# Mutating an antibody Fv against a MerR-family regulator

The target was a MerR-family transcriptional regulator from Sphingobacteriaceae.

Target sequence: MATEELIKATVFCTYHEIDYSFILLLEESGLLDLQLVEEEKFISHSQLQQLEQMTRLHQDLEINIAGIDAIVNLLQRMQEMREEMESMKNKLHFYE

Starting Fv, numbered sequentially along each chain: VH: DVQLQESGPGLVKPSQSLSLTCTVTGYSISSVYFWNWIRQFPGNKLEWMGYILYDGSTVYNPSLKSRISITRDTSKNQFFLQLNSVTTEDTATYYCAISLSNLDYWGQGTLVTVSA VL: DIVLTQSPTIMSVSPGEKVTLTCSASSSVSTMRLYWYQQKPGSSPKVWIYSTSNLASGVPARFSGSGSGTSYSLTISSMEAEDAASYFCLQKSYSSRTFGGGTKLELK

Here is the predicted structure of the unmutated complex.
């Protein structure tokens, strides 16, 4: 059985000094996956980098959930375009 | 224990407005939850109409954006749906629901028929 | 906007048989945004599988969910009479909540 590292959502909120309501809003908006274990919500390690980024946008720049959603979607599209450009570059080298 | 109850007229004439009330017990409407209206057409298709957040901000299904208004009265723990300029295509069972992550609480639904 | 397509519209299955219900998206959907709802006649829908693969409380272990990108599935390892219901996929985001057209699962 593979065990993924989990962090309690309450611990994350305490460490970053944010309201637990922010975490719930992210989850309900489809921006964060929370795992429910024995009535406690946990955050997987693989999500921490993006979650910390969203937290800084909220705390430091006062960006609301709507803005965070837009930014995350734009960043995803930019990554997809970058990957497509790299693929096309590799195909050109193949024909050399 | 959370309960939601839809109420309002079951028959509305074309070109008029549909108005429904959702009365919530067991939780405050000002909590962090998303407070939704969803409808189910004859033939069972489901359509999310929109939600109101605890801070009063609203998000609407783009297909309804010109006709829909969702409001609330936190003192009565109620939220409301208004759908303008209805046609017979708006005949459906209307549900209010609150959602949080993997938890949803739905009302029993109320049938609204749009007919001359 | 994302369109979710569920096929077939009606599926009849014998007790004990494996069931696979599909949900196809018009564009890529994050696995954390894909939900499944169950609805029995006379009742409101309820969350059955959240974030692609997590069973909601009280859902029997014979159910599972999988998928990524534009293709998602709900599987019942062995059909039981109580599993006869309509099943809807849902994409959930801040700005949009989109239901699939549903599959009615009947006991043969």
């Amino acid at each position: 059985m593979a065990t993924e590292e989990l962090i309690k959502a309450t611990v994350f909120c305490t460490y970053h000094e944010i309201d637990y309501s922010f975490i719930l809003l992210l989850e309900e908006s489809g921006l964060l996956d929370l795992q429910l274990v024995e009535e406690e919500k946990f955050i997987s390690h693989s999500q921490l980098q993006q979650l910390e980024q969203m937290t800084r946008l909220h705390q430091d720049l006062e960006i609301n959930i709507a803005g965070i959603d837009a930014i995350v979607n734009l960043l995803q599209r930019m990554q997809e375009m970058r990957e497509e450009m790299e693929s096309m570059k590799n195909k050109l080298h193949f024909y050399e | 224990d959370v309960q939601l109850q839809e109420s309002g007229p079951g028959l509305v004439k074309p070109s008029q407005s549909l108005s429904l009330t959702c009365t919530v017990t067991g939780y405050s409407i000002s909590s962090v939850y998303f407070w939704n209206w969803i409808r189910q057409f004859p033939g069972n298709k489901l359509e999310w109409m929109g939600y109101i957040l605890y801070d009063g901000s609203t998000v609407y299904n783009p297909s309804l954006k010109s006709r829909i208004s969702i409001t609330r009265d936190t003192s009565k723990n109620q939220f409301f749906l208004q759908l303008n300029s209805v046609t017979t295509e708006d005949t459906a069972t209307y549900y209010c629901a609150i959602s949080l992550s993997n938890l949803d609480y739905w009302g029993q639904g109320t049938l609204v028929t749009v007919s001359a | 906007d994302i369109v979710l397509t569920q096929s077939p519209t009606i599926m009849s299955v014998s007790p004990g048989e494996k069931v696979t219900l599909t949900c196809s998206a018009s564009s890529s959907v994050s696995t954390m945004r894909l939900y499944w709802y169950q609805q029995k006649p006379g009742s409101s829908p309820k969350v059955w599988i959240y974030s692609t693969s997590n069973l909601a409380s009280g859902v029997p272990a014979r159910f599972s969910g999988s998928g990524s990108g534009t293709s998602y599935s709900l599987t019942i390892s062995s059909m039981e009479a109580e599993d006869a219901a309509s099943y809807f996929c849902l994409q959930k985001s801040y700005s949009s909540r989109t239901f699939g057209g549903g599959t009615k699962l009947e006991l043969k």

All structures and binding outcomes here were predicted computationally, not measured.

## Round 1: VH Val32→Thr, VH Ser99→Leu, VL Ser93→Thr

Together, VH Val32→Thr, VH Ser99→Leu and VL Ser93→Thr increased predicted affinity, and this design became the current lead. VH Thr32 only grazed target Ser21 and Leu25, where valine had rested, and VH Leu99 gave up serine's hydrogen bond to target Glu28. VL position 93 remained marginal.

Target Glu28 changed partners, losing salt bridges to VL Lys92 and Arg97 but gaining contact with VH Tyr33 and Leu100 and a hydrogen bond from the VH Phe34 backbone. This reseating may explain the gain, although no single mutation could be credited.

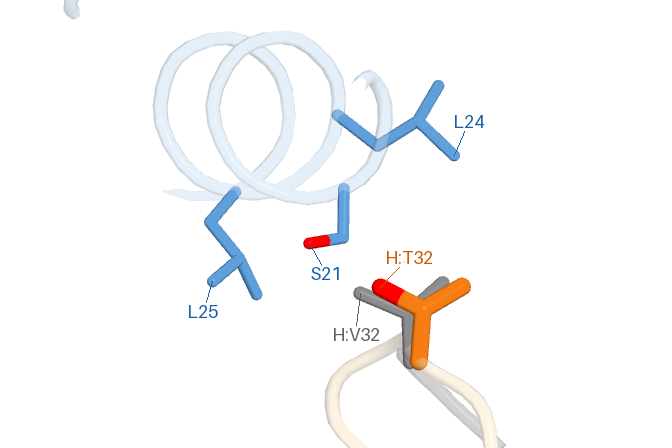
VH Val32→Thr beside target Ser21, Leu24 and Leu25, with the old side chain gray, the new one orange and target residues blue. Dashes in these pictures mark polar contacts in a single prediction; the discussion ignores those that don't recur across predictions.

## Round 2: VH Ile98→Lys, VL Met32→Tyr

The design with VH Ile98→Lys and VL Met32→Tyr ranked lower than the current lead and was dropped. The tyrosine traded methionine's hydrophobic contact with target Leu31 for the polar Asp33 and Gln47, possibly a poor exchange. The lysine found no stable partner, despite the acidic target surface.

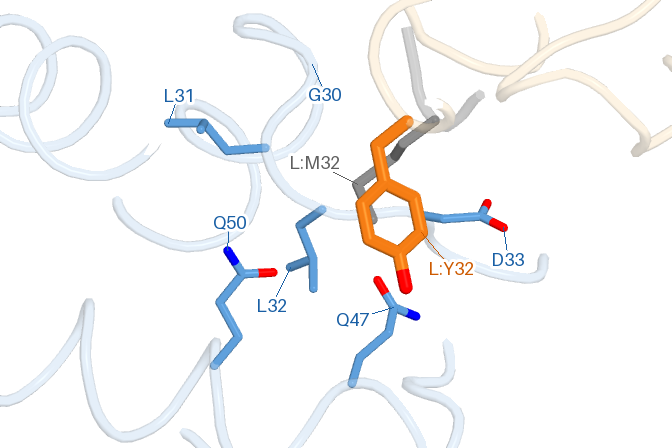
VL Met32→Tyr with target Leu31, Asp33 and Gln47.

## Round 3: VH Ser101→Gly, VL Lys92→Arg, VL Tyr94→Phe

Combining VH Ser101→Gly, VL Lys92→Arg and VL Tyr94→Phe was predicted to impair binding, so the lead stood. The serine had hydrogen-bonded to target Glu27 and the Leu34 backbone. Glycine, which has no hydroxyl, kept none of these bonds, a plausible cost. The VL changes were subtler: arginine picked up target Ser29, while phenylalanine lost it but retained Ile65, Ala66 and Asp69.

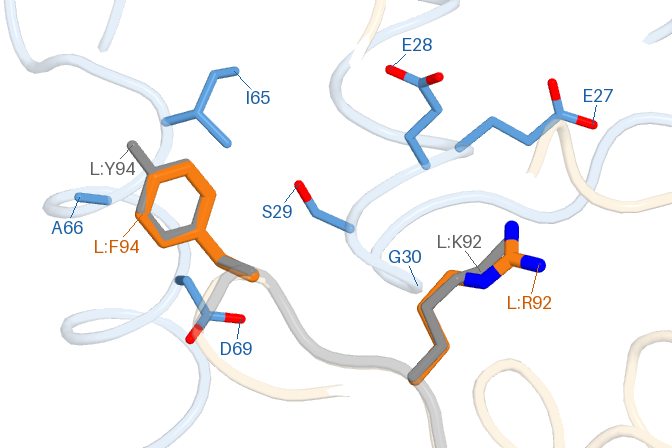
VL Tyr94→Phe and Lys92→Arg with target Glu28, Ser29, Ile65, Ala66 and Asp69.

## Round 4: VH Ile98→Leu, VH Leu100→Asp, VL Ser51→His

With VH Ile98→Leu, VH Leu100→Asp and VL Ser51→His, predicted affinity decreased, and none was kept. VH Leu100 had lain against target Glu27 and Glu28. Aspartate formed a salt bridge with target Lys41 but brought negative charge near Glu27, and the VH backbone lost hydrogen bonds to both glutamates. These costs apparently outweighed restored VL salt bridges to target Glu28 and the histidine's hydrogen bond to target Asp33. VH Leu98 made no lasting contact.

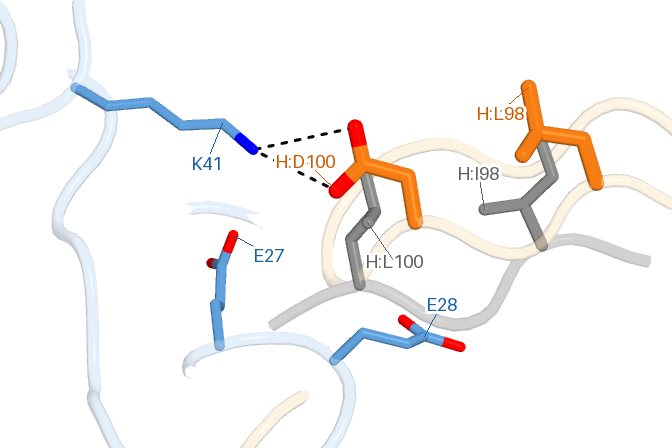
VH Leu100→Asp and Ile98→Leu with target Glu27, Glu28 and Lys41.

## Round 5: VH Tyr54→Arg, VH Asn102→Tyr, VL Tyr94→Arg

The variant carrying VH Tyr54→Arg, VH Asn102→Tyr and VL Tyr94→Arg was far inferior by the score and was discarded. Its complex could not be modelled reliably. In the lead, VH Tyr54 covered target Leu25, VL Tyr94 covered target Ile65, Ala66 and Asp69, and VH Asn102 was peripheral. Charged arginines may have suited those largely nonpolar patches poorly.

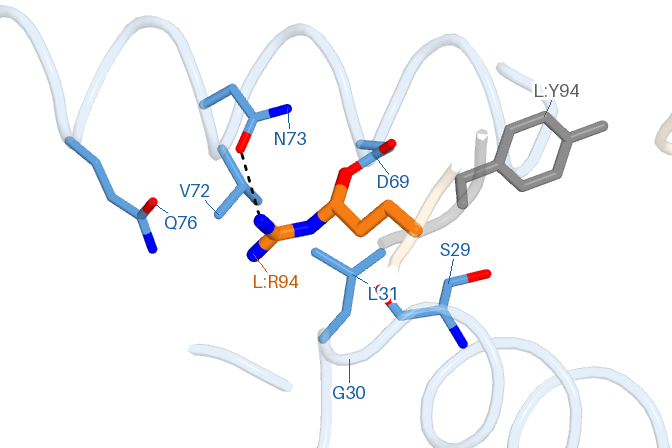
VL Tyr94→Arg with target Ser29, Asp69, Val72 and Asn73.

## Round 6: VH Leu99→Phe, VH Ser101→Asp

VH Leu99→Phe with VH Ser101→Asp was expected to give a weaker binder, leaving the lead unchanged. VH position 99 still only brushed target Glu28. Aspartate preserved serine's bond to the target Leu34 backbone but lost the bonds to Glu27. It also sat near the carboxylates of target Glu27 and Asp33, suggesting repulsion.

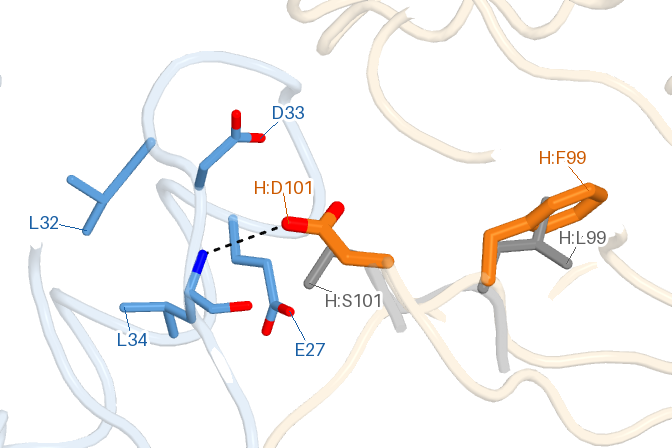
VH Ser101→Asp and Leu99→Phe with target Glu27, Asp33 and Leu34.

## Round 7: VH Tyr33→Asn, VL Lys92→Thr, VL Tyr94→Phe

After VH Tyr33→Asn, VL Lys92→Thr and VL Tyr94→Phe, the design ranked far lower and was set aside. VH Tyr33 and VL Lys92 had both touched target Glu28, which shorter side chains might have struggled to reach. No dependable binding geometry emerged to test that idea or the role of the VL Tyr94 hydroxyl.

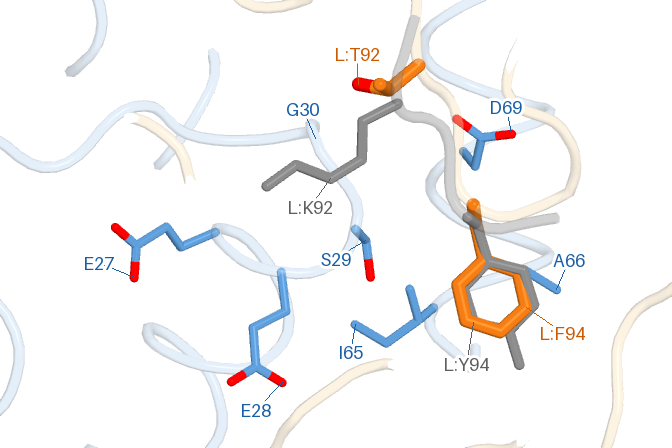
VL Tyr94→Phe and Lys92→Thr with target Glu28, Ile65, Ala66 and Asp69.

## Round 8: VH Leu100→Ile, VL Lys92→Arg

VH Leu100→Ile and VL Lys92→Arg lowered predicted affinity and were not retained. Arginine kept lysine's contact with target Glu28, but isoleucine lost leucine's fit against target Glu27 and Glu28. The neighbouring VH Ser101 also lost its backbone hydrogen bond to Glu27. Isoleucine branches closer to the backbone than leucine, which may have disturbed the loop.

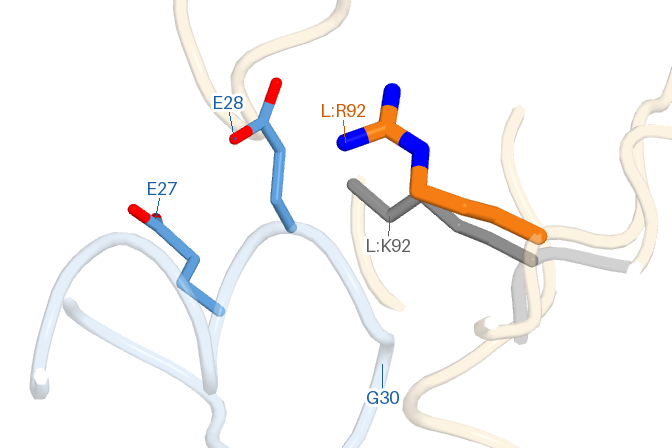
VL Lys92→Arg with target Glu27, Glu28 and Gly30.

## Round 9: VH Tyr33→His, VL Thr31→His

VH Tyr33→His and VL Thr31→His were predicted to improve binding, and both entered the current lead. VH His33 preserved tyrosine's contact with target Glu28 and added a hydrogen bond to it, as an imidazole NH can to a carboxylate. VL position 31 had no persistent contact before or after, making the VH mutation the likelier contributor, though it was not tested alone.

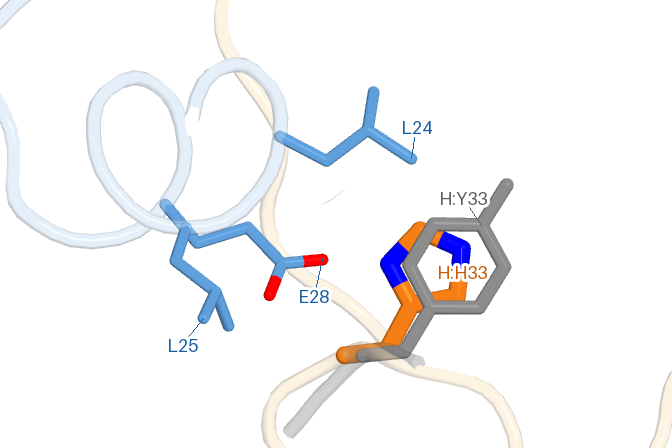
VH Tyr33→His with target Leu24, Leu25 and Glu28.

## Round 10: VH Tyr54→Phe, VH Asn102→Pro

The design with VH Tyr54→Phe and VH Asn102→Pro was superior by the score and became the current lead. Phenylalanine still covered target Leu25 without the hydroxyl. Proline exchanged asparagine's hydrogen bond to the target Leu34 backbone for nonpolar contact with Leu36, and may have stiffened CDR-H3.

Elsewhere, VH Thr32 settled against target Ser21, and VL Arg33 gained a bond to the target Gly30 backbone and contact with Leu32. These gains apparently offset hydrogen bonds lost at target Leu34 and Glu80.

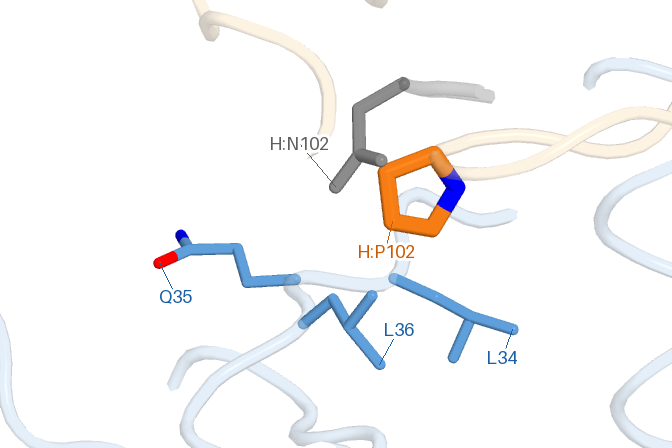
VH Asn102→Pro with target Leu34, Gln35 and Leu36.

## Round 11: VH Ile98→Val, VH Leu100→Phe, VL Ser51→Asp

With VH Ile98→Val, VH Leu100→Phe and VL Ser51→Asp, predicted affinity decreased sharply, so the lead was kept. Valine stayed marginal, while phenylalanine retained leucine's contacts and added target Leu34 and Lys41. Aspartate, however, replaced serine's hydrogen bond to target Asp33 with a close pairing of negative charges. Repulsion was a plausible cause, though the bulkier ring could also have contributed.

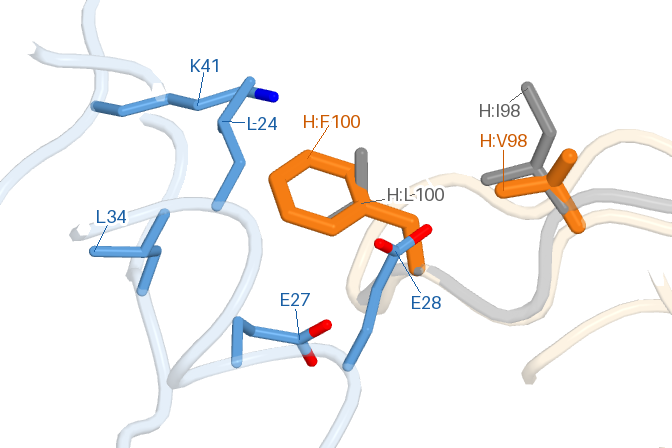
VH Leu100→Phe and Ile98→Val with target Leu24, Glu27, Glu28, Leu34 and Lys41.

## Round 12: VH Leu103→Phe, VL Asn54→Leu

The pair VH Leu103→Phe and VL Asn54→Leu ranked lower and was dropped. Neither side chain at VH position 103 engaged the target. VL Leu54 met target Gln35, whereas asparagine had skimmed Asp33. VH Leu100 and VL Lys92 both lost packing against target Glu27, suggesting an indirect effect that the mutated residues' own contacts did not explain.

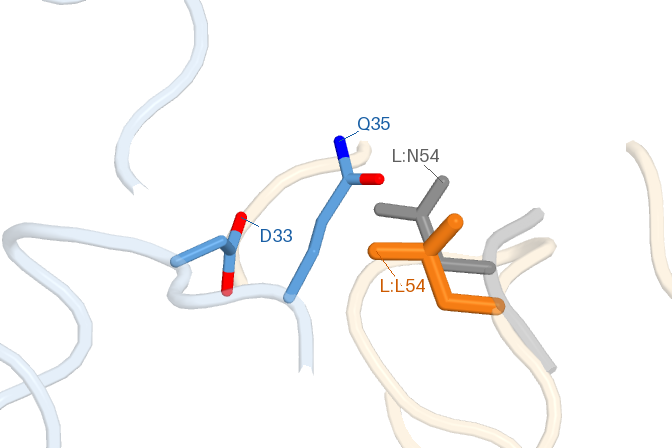
VL Asn54→Leu with target Asp33 and Gln35.

## Round 13: VH Leu100→Gly, VL Tyr94→Gln

VH Leu100→Gly plus VL Tyr94→Gln was expected to yield a much weaker binder and was not carried forward. The Fv could not be placed on the target with confidence. The leucine had covered target Leu24, Glu27 and Glu28, and the tyrosine target Ile65, Ala66 and Asp69, so the mutations probably removed packing surface from both patches at once.

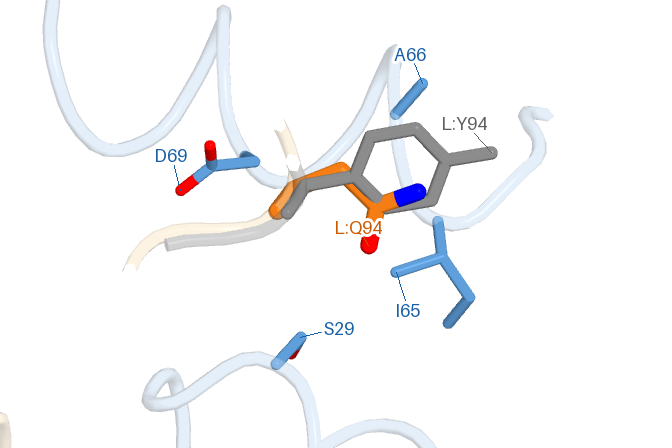
VL Tyr94→Gln with target Ser29, Ile65, Ala66 and Asp69.

## Round 14: VH Ser101→Pro, VL Thr93→Ser

VH Ser101→Pro and the reversion VL Thr93→Ser were predicted to impair binding severely, and the lead stood. Proline has neither a hydroxyl nor a backbone NH, and serine's hydrogen bonds to target Glu27 disappeared. A new backbone bond to target Lys41 and added VL Met32 contacts apparently could not compensate. VL position 93 remained at the fringe.

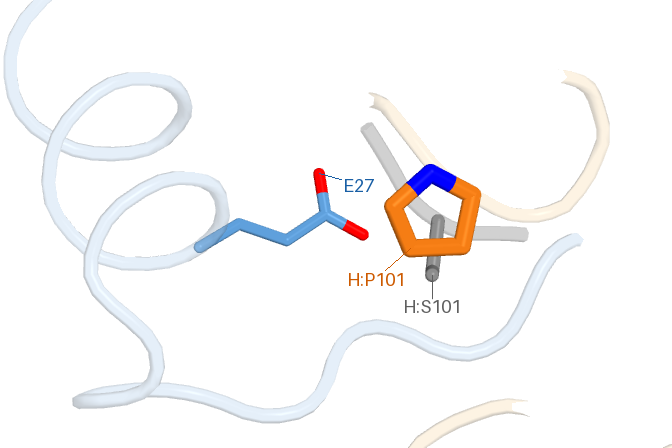
VH Ser101→Pro with target Glu27.

## Round 15: VH Phe34→Val, VL Arg33→Asn

The variant with VH Phe34→Val and VL Arg33→Asn was far inferior by the score and was discarded. Valine kept the backbone bond to target Glu28 but no longer reached Leu25. The arginine had stretched along target Gly30 to Asp33, forming a salt bridge with Asp33 and hydrogen bonds with Gln47 and the Gly30 backbone. Short, neutral asparagine kept only the Gly30 bond. Lost reach probably mattered at both positions.

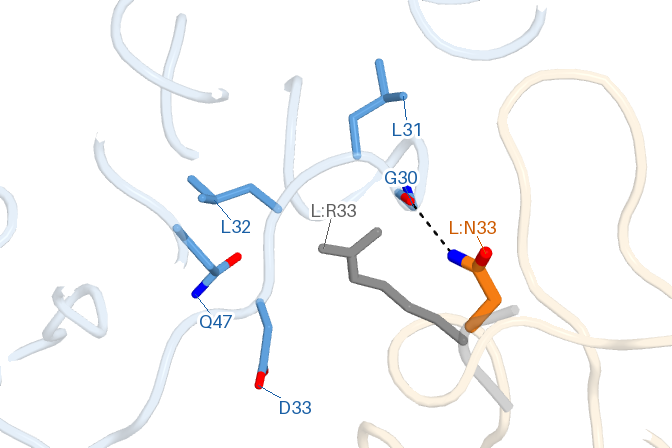
VL Arg33→Asn with target Gly30 to Asp33 and Gln47.

## Round 16: VH His33→Ile, VL Arg33→Phe

VH His33→Ile with VL Arg33→Phe ranked far lower, leaving the lead in place. The modelled complex was too uncertain to interpret. Chemically, these nonpolar side chains could reproduce neither histidine's hydrogen bond to target Glu28 nor arginine's salt bridge to target Asp33, which may explain the drop.

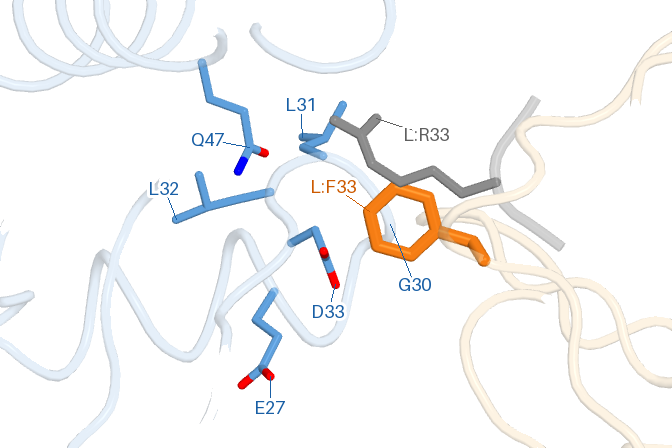
VL Arg33→Phe with target Glu27, Gly30 to Asp33 and Gln47.

## The resulting design

The best design overall came from round 10 and ranked far higher than the start, with a confidently predicted interface. It carried VH Val32→Thr, Tyr33→His, Tyr54→Phe, Ser99→Leu and Asn102→Pro, together with VL Thr31→His and Ser93→Thr.

Final sequence: VH: DVQLQESGPGLVKPSQSLSLTCTVTGYSISSTHFWNWIRQFPGNKLEWMGYILFDGSTVYNPSLKSRISITRDTSKNQFFLQLNSVTTEDTATYYCAILLSPLDYWGQGTLVTVSA VL: DIVLTQSPTIMSVSPGEKVTLTCSASSSVSHMRLYWYQQKPGSSPKVWIYSTSNLASGVPARFSGSGSGTSYSLTISSMEAEDAASYFCLQKTYSSRTFGGGTKLELK

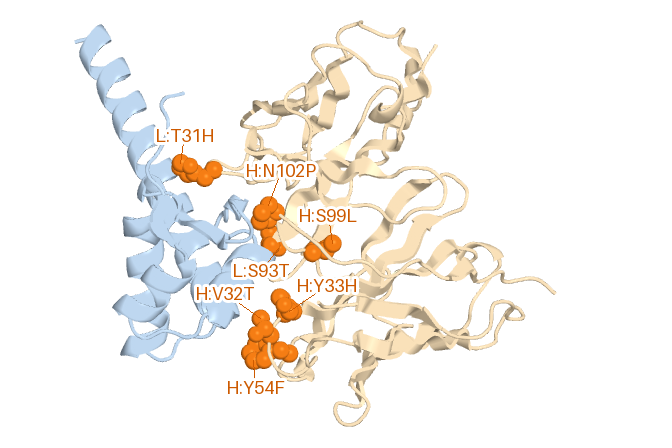
The whole final complex, with the target pale blue, the binder pale orange and side chains that differ from the start as orange spheres.

## What this target wants from a binder

Because mutations always came in groups, preferences at single positions remained inferences. The predictions favored hydrogen-bond donors and well-placed positive charge around target Glu27, Glu28 and Asp33. VH His33 and the VH Phe34 backbone bonded to Glu28, VH Ser101 and VL Lys92 engaged Glu27, and VL Arg33 and Ser51 met Asp33.

Around this polar centre, they favored fitted hydrophobic surfaces: aromatic rings at VH positions 34 and 54 over target Leu25, VH Leu100 against target Leu24 and the glutamates, VH Pro102 beside target Leu36, and VL Tyr94 across target Ile65, Ala66 and Asp69.

They disfavored designs that put aspartate at VH 100, VH 101 or VL 51, removed hydrogen-bond donors at VH 101 or VL 33, or shrank the side chains at VH 34, VH 100 or VL 94. Even conservative replacements of VH Leu100, VL Lys92 and VL Tyr94 appeared only in lower-ranked designs, so the predictions favored leaving those residues intact.